# Editing a helical minibinder against a MerR family regulator

The surface this binder covers is mainly a stretch of β-strands, where nonpolar side chains lie among acidic and polar ones, together with nearby loops. It belongs to the target, a MerR family transcriptional regulator from Bacillales. The binder is an 87-residue miniprotein that meets it with two helices. All structures and outcomes here are computed predictions, not laboratory measurements.

Target sequence: MKKNELEQRITEYEIELEQLRGQLAVVAEQEEMRKQFLSSKEIIERVHRHTGRELNMSTIKRWADEGYLGEVIDEKQAFPALRTKQGKKRFLYPKIDAYSFLYEKGYLTPAFDVLDQVWLGRERAMVMDAVLEKGEFHYTVQIESSFEVKKGIKESCLGKEEA

Starting binder: EEEEEEEEGEKKIRQMYESLILLQEVRIKLMRKILRALRKILDADDDDDDDIEAAIDRLKRYVRKLRTWKEIFIEQVEEFVKALKKQ

At the start, binder helix 1 lays L22, L23, V26 and L30 across target V114, L115, M128 and V149, while its Q15 and M16 rest on target F147. Helix 2 brings T68, W69 and I72 against target L115. Binder K29 and K65 form salt bridges with target D129 and D116, respectively. Each design below is made from the best one so far, called the incumbent.

## 1. D48E+A54V

The modeled complex suggests that D48E+A54V does not change binding relative to the starting incumbent. Binder A54 only grazes target R53, whereas the larger valine rests against target R53, G106 and Y107. Binder loop position 48 has no steady partner with either side chain. Elsewhere, binder V26 loses target V114, which may offset the gain. Neither edit is kept.

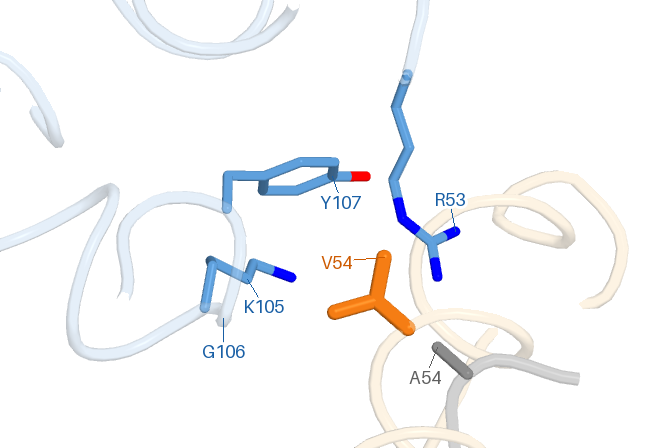
Binder edit A54V, with the old side chain gray, the new one orange, and target R53, K105, G106 and Y107 blue. In every panel, a dashed line is a polar contact in that particular model; the text follows the consensus of the predictions, so the two can differ.

## 2. K12R

The K12R variant, set against the incumbent, is predicted to be an equivalent binder. On helix 1, lysine only brushes target S145 and F147. Arginine hydrogen-bonds to the backbone of the former and lies against the ring of the latter. These closer contacts bring no computed advantage, so lysine stays.

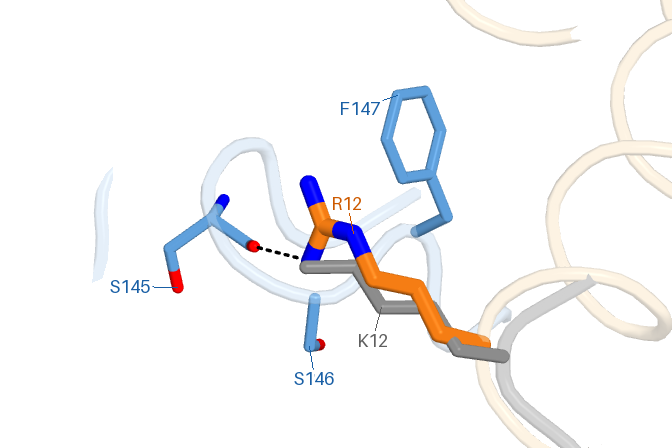
Binder edit K12R beside target S145, S146 and F147.

## 3. D50Y+D51E+Q76T

Introduce D50Y+D51E+Q76T and what you get is no shift in predicted binding. On helix 2, position 50 trades a backbone hydrogen bond to target R53 for packing against it, while position 51 stays at that arginine's fringe. The shorter binder T76 gives up glutamine's hydrogen bond to target Q142 and most of its contact with target F147. Either these contacts matter little or the changes cancel. The incumbent stands.

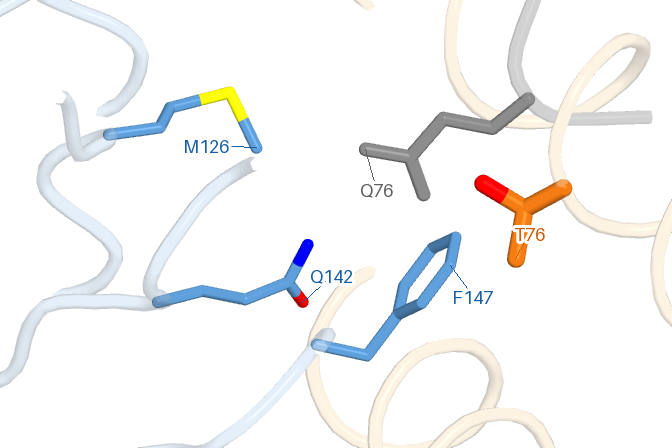
Binder edit Q76T with target M126, Q142 and F147.

## 4. M16V+L30I+A54V

The modeled complex suggests that M16V+L30I+A54V tightens binding versus the incumbent. On helix 1, V16 and I30 keep their predecessors' partners, target F147 and V114, now using β-branched side chains. Binder V54 settles against target R53 and G106. Salt bridges also appear from binder D51 to target K105 and from binder E53 to target R53, and binder K40 hydrogen-bonds to the backbone of target E104.

No edit can be credited alone, and A54V brought no net gain alongside D48E. All three are carried forward.

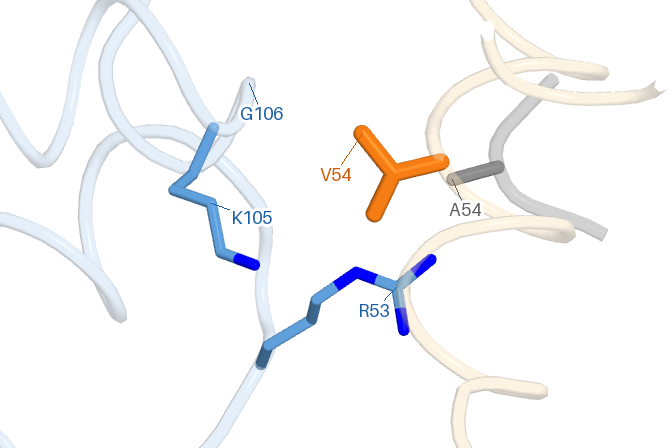
Binder edit A54V near target R53, K105 and G106.

## 5. K12R

The K12R variant, set against the new incumbent, is a stronger predicted binder. Lysine skims target F147, and arginine only skims target S145 and F147, although neighboring binder Q15 gains packing against that ring. The contacts do not readily explain the contrast with design 2, but an edit's value can depend on the surrounding sequence. K12R joins the incumbent.

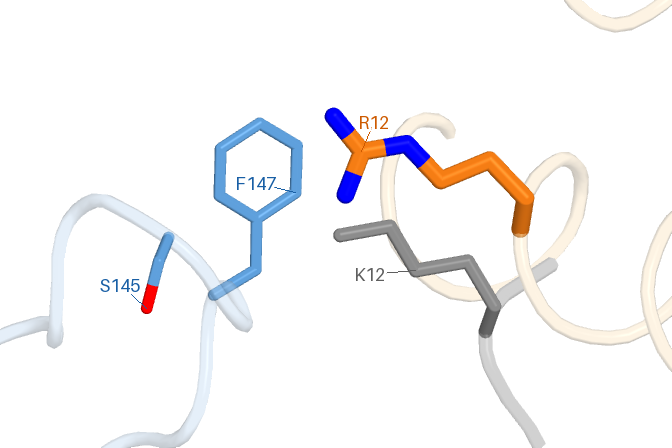
Binder edit K12R with target S145 and F147.

## 6. I30E

Introduce I30E and what you get is a large decline in predicted binding. Glutamate still lies against target V114, as isoleucine does, but it puts a charge beside a nonpolar side chain. The likely cost is stripping water from the carboxylate with little in return. Binder Y62 also loses target D113, and binder K40 loses its hydrogen bond to target E104. Isoleucine stays.

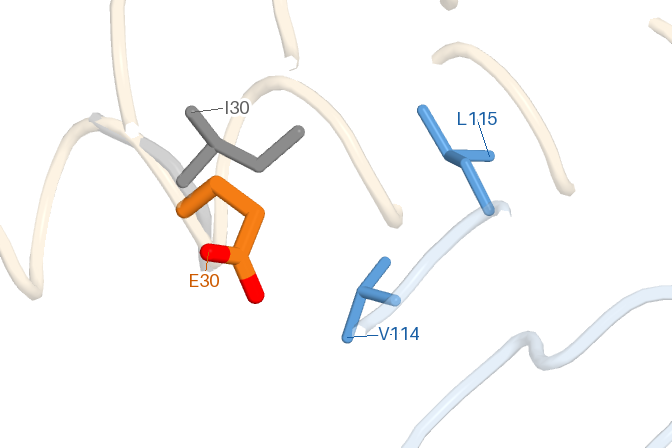
Binder edit I30E beside target V114 and L115.

## 7. Q15H+L23I+Q76T

The modeled complex suggests that Q15H+L23I+Q76T loosens binding versus the incumbent. Binder H15 preserves glutamine's contacts with target F147 and the S146 backbone, and adds target E148. Binder positions 23 and 76, already in light contact, both withdraw from target M126, and binder L22 shifts from target M128 to V149. Poorer coverage of the methionines may be responsible, but the edits cannot be separated. None is kept.

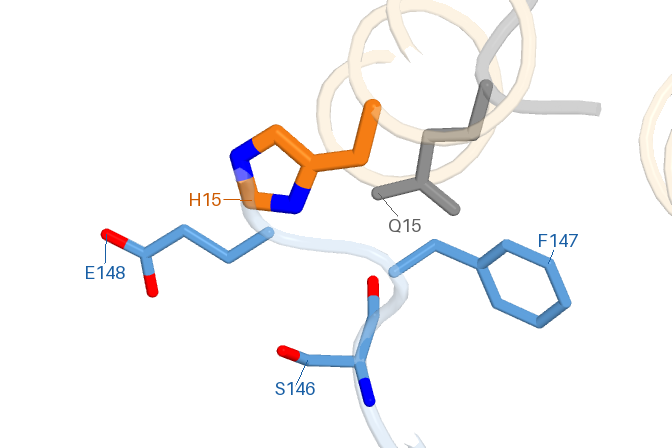
Binder edit Q15H with target S146, F147 and E148.

## 8. R32A

The R32A variant is predicted to bind about as well as the incumbent. Neither arginine nor alanine makes lasting contact with the target from this helix 1 position. Alanine also suits a helix, so there is presumably little to disturb. The edit is not adopted.

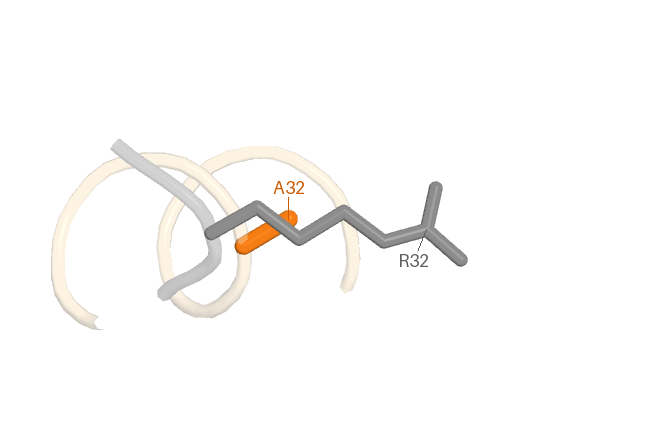
Binder edit R32A, with no target residue near enough to draw.

## 9. R36M

Introduce R36M and computed binding does not shift. Binder R36, on helix 1, forms a salt bridge with target E104, which the uncharged methionine merely brushes. Salt bridges often contribute little when water competes for both charges, and that may apply here. The incumbent keeps arginine.

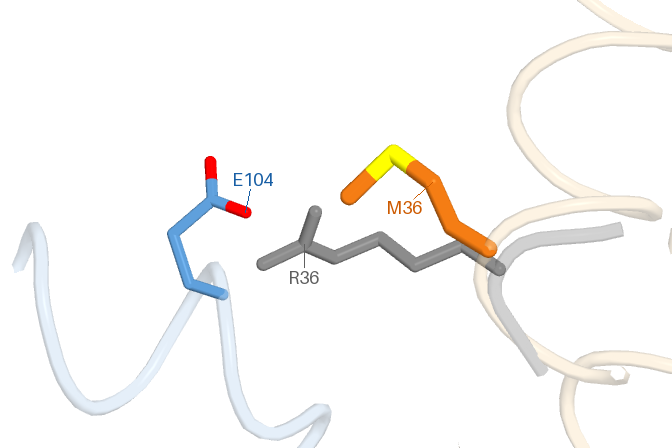
Binder edit R36M beside target E104.

## 10. V26A+R36M

The modeled complex suggests that V26A+R36M greatly loosens binding versus the incumbent. Binder V26 sits against target L115 and M128, while alanine scarcely reaches the methionine. Binder M36 again gives up the bridge to target E104. Because R36M alone is neutral, suspicion falls on V26A, which probably leaves a gap in the nonpolar interface. Both edits are dropped.

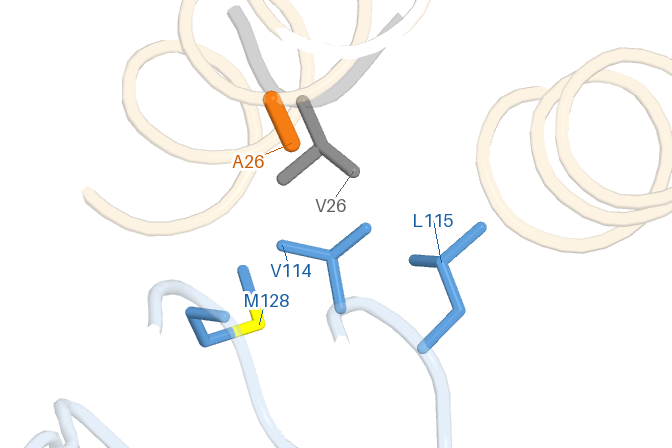
Binder edit V26A with target V114, L115 and M128.

## 11. R36L+D50N+Y62L

The R36L+D50N+Y62L variant, set against the incumbent, is a weaker predicted binder. Binder L36 loses the bridge to target E104, and position 50 stays peripheral, grazing target Y107 and now R53. On helix 2, Y62 both leans on and hydrogen-bonds to target D113, whereas leucine, shorter and without a hydroxyl, does neither. That loss is a plausible cause, though it is not isolated. The incumbent stands.

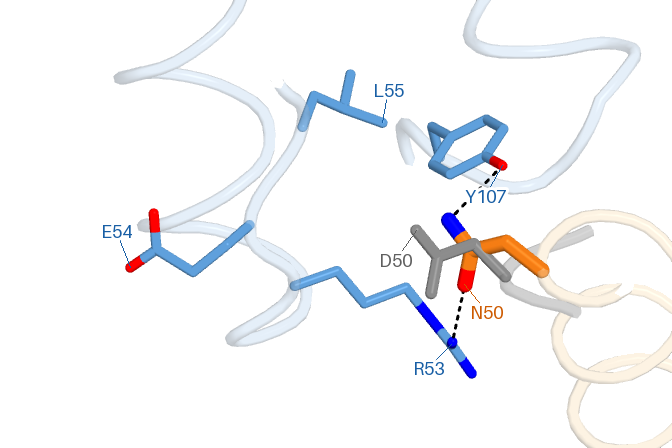
Binder edit D50N near target R53, E54, L55 and Y107.

## 12. V26I+D57Y

Introduce V26I+D57Y and what you get is a decline in modeled binding. Binder I26 touches target L115 and M128 as valine does, but must fit an extra carbon there. On helix 2, tyrosine replaces the salt bridge from D57 to target R53 with a glancing contact at target H50. Crowding, the lost charge pair or both could be responsible. Neither edit is kept.

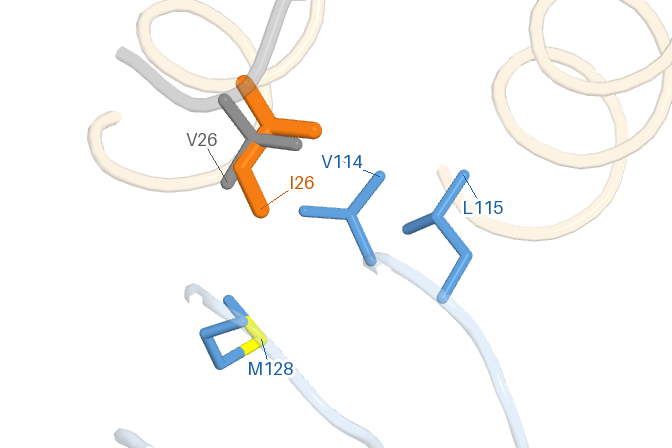
Binder edit V26I with target V114, L115 and M128.

## 13. R12L+K29Q+R58K

The modeled complex suggests that R12L+K29Q+R58K loosens binding versus the incumbent. Binder L12 lies more fully against target F147 than arginine does. However, binder Q29 offers target D129 only a hydrogen bond in place of lysine's packing and salt bridge, and binder K58 loses arginine's contact with target G106. The missing charge at binder position 29 may matter, but any of the edits could contribute. All are dropped.

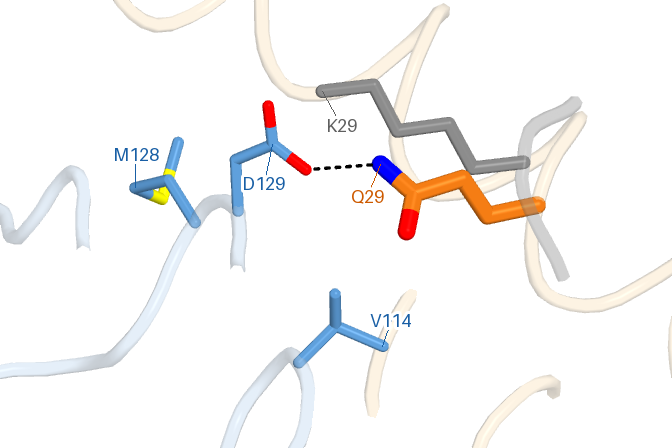
Binder edit K29Q beside target V114, M128 and D129.

## 14. V16L

The V16L variant is predicted to be a weaker binder than the incumbent. Both side chains rest on target F147. With leucine, binder R12 gains that ring, but binder Q15 and S19 lose it, and the glutamine's hydrogen bond to target S146 disappears. The longer side chain may keep this part of helix 1 from seating closely. Valine stays.

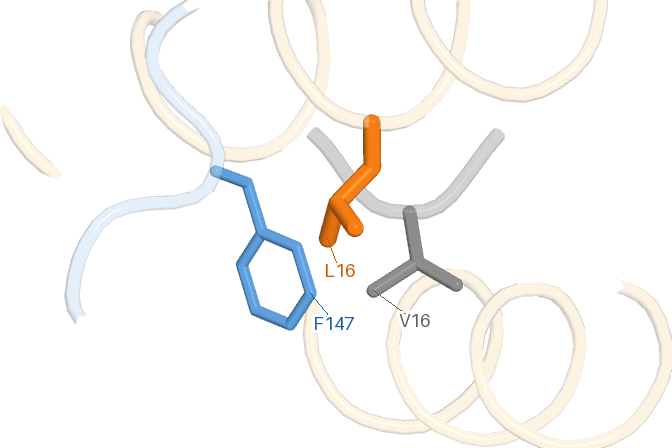
Binder edit V16L beside target F147.

## 15. K29E+R58K

Introduce K29E+R58K and predicted binding declines. The charge reversal at binder position 29 removes the salt bridge and packing with target D129, as expected when two carboxylates repel. Binder K58 leaves target G106 and only skims target Y103 and E104. Like design 13, this is consistent with a need for a positive partner for target D129, but both designs include R58K, so the cause remains ambiguous. The incumbent is unchanged.

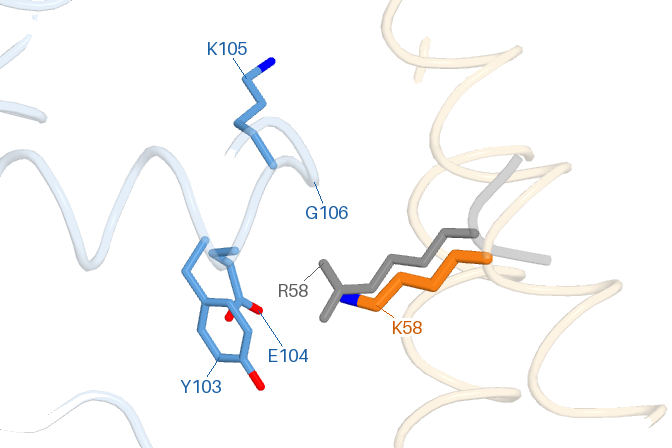
Binder edit R58K near target Y103, E104, K105 and G106.

## 16. D57E+T68A

The modeled complex suggests that D57E+T68A loosens binding versus the incumbent. Binder E57 keeps aspartate's charge yet loses the bridge to target R53, so length and geometry appear to count too. Farther along helix 2, alanine retains little of threonine's contact with target L115. Either loss could explain the result, and neither edit is kept.

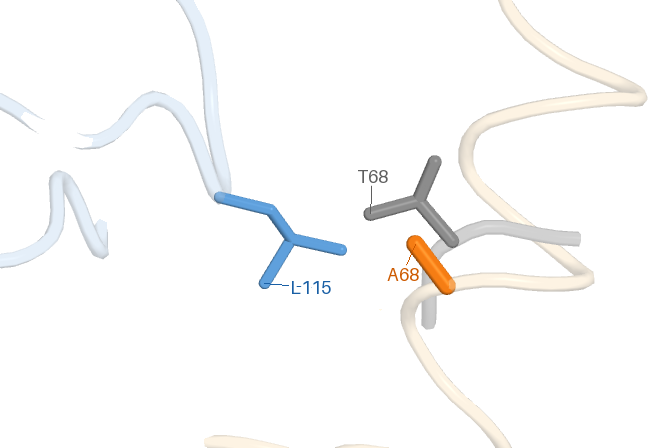
Binder edit T68A beside target L115.

## 17. I72N

The I72N variant, set against the incumbent, is a far weaker predicted binder. On helix 2, isoleucine spans target L115 and M126. Asparagine reaches only the methionine, and binder W69 also loses target L115. A polar amide probably fits poorly on this greasy patch, and a new hydrogen bond from binder Q76 to target Q142 does not compensate. Isoleucine stays.

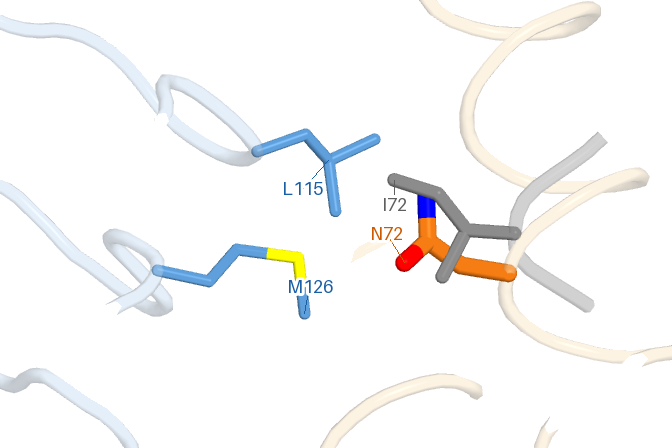
Binder edit I72N with target L115 and M126.

## 18. R58N+Q76D

Introduce R58N+Q76D and what you get is an improvement in predicted binding. Where binder R58 leans on target G106, asparagine's short amide hydrogen-bonds to that residue's backbone. Binder position 76 goes from grazing target M126, Q142 and F147 to grazing only the last. Binder K40 gains a hydrogen bond to the backbone of target K105, and binder loop residues D47 and D48 engage target R62 and W63, respectively. Closer seating around target G106 is a plausible explanation, though neither edit is tested alone. Both are carried forward.

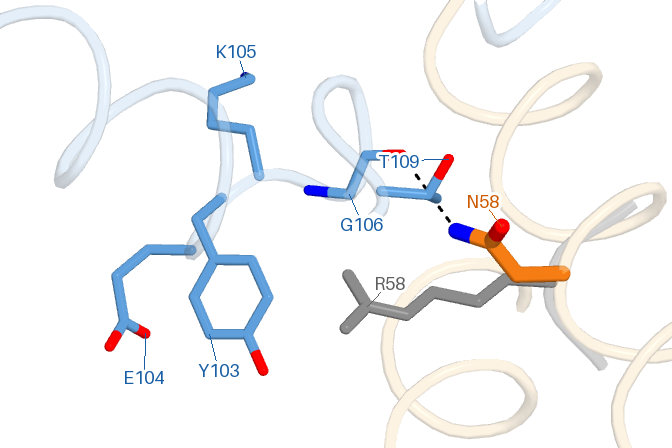
Binder edit R58N with target Y103, E104, K105, G106 and T109.

## The resulting binder

Design 18 is the best overall, and its predicted binding is far better than that of the start, with a confidently modeled interface. It carries K12R+M16V+L30I+A54V+R58N+Q76D.

Final binder: EEEEEEEEGEKRIRQVYESLILLQEVRIKIMRKILRALRKILDADDDDDDDIEVAIDNLKRYVRKLRTWKEIFIEDVEEFVKALKKQ

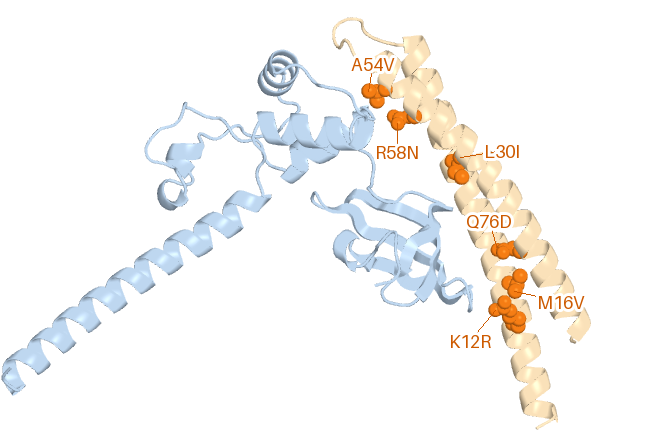
The whole final complex, with the target pale blue, the binder pale orange, and side chains that differ from the start as orange spheres.

## What this target wants from a binder

Above all, the predictions favor well-fitted nonpolar side chains over target V114, L115, M126 and M128. Binder V26, I30 and I72 carry this center, supported by L22, T68 and W69. At binder position 16, facing target F147, compact valine is favored over leucine.

Around that center, the favored designs match the target's charges and polar groups. Binder K29 pairs with target D129, binder K65 with target D116, binder D57 with target R53, and binder Y62 with target D113. Near target G106, they use a small nonpolar side chain at binder position 54 and a short amide at 58. These preferences rest on modeled contacts or combined edits, so they are less certain. Arginine at binder position 12 helps in one background but not in another, while binder position 32 tolerates alanine and 36 tolerates methionine.

The predictions argue most strongly against putting a charge or a polar amide into the nonpolar center, as in I30E and I72N, or hollowing it out, as V26A appears to do. They also advise caution with conservative swaps there and beside target F147, since a side chain can keep its own contact while its neighbors lose theirs.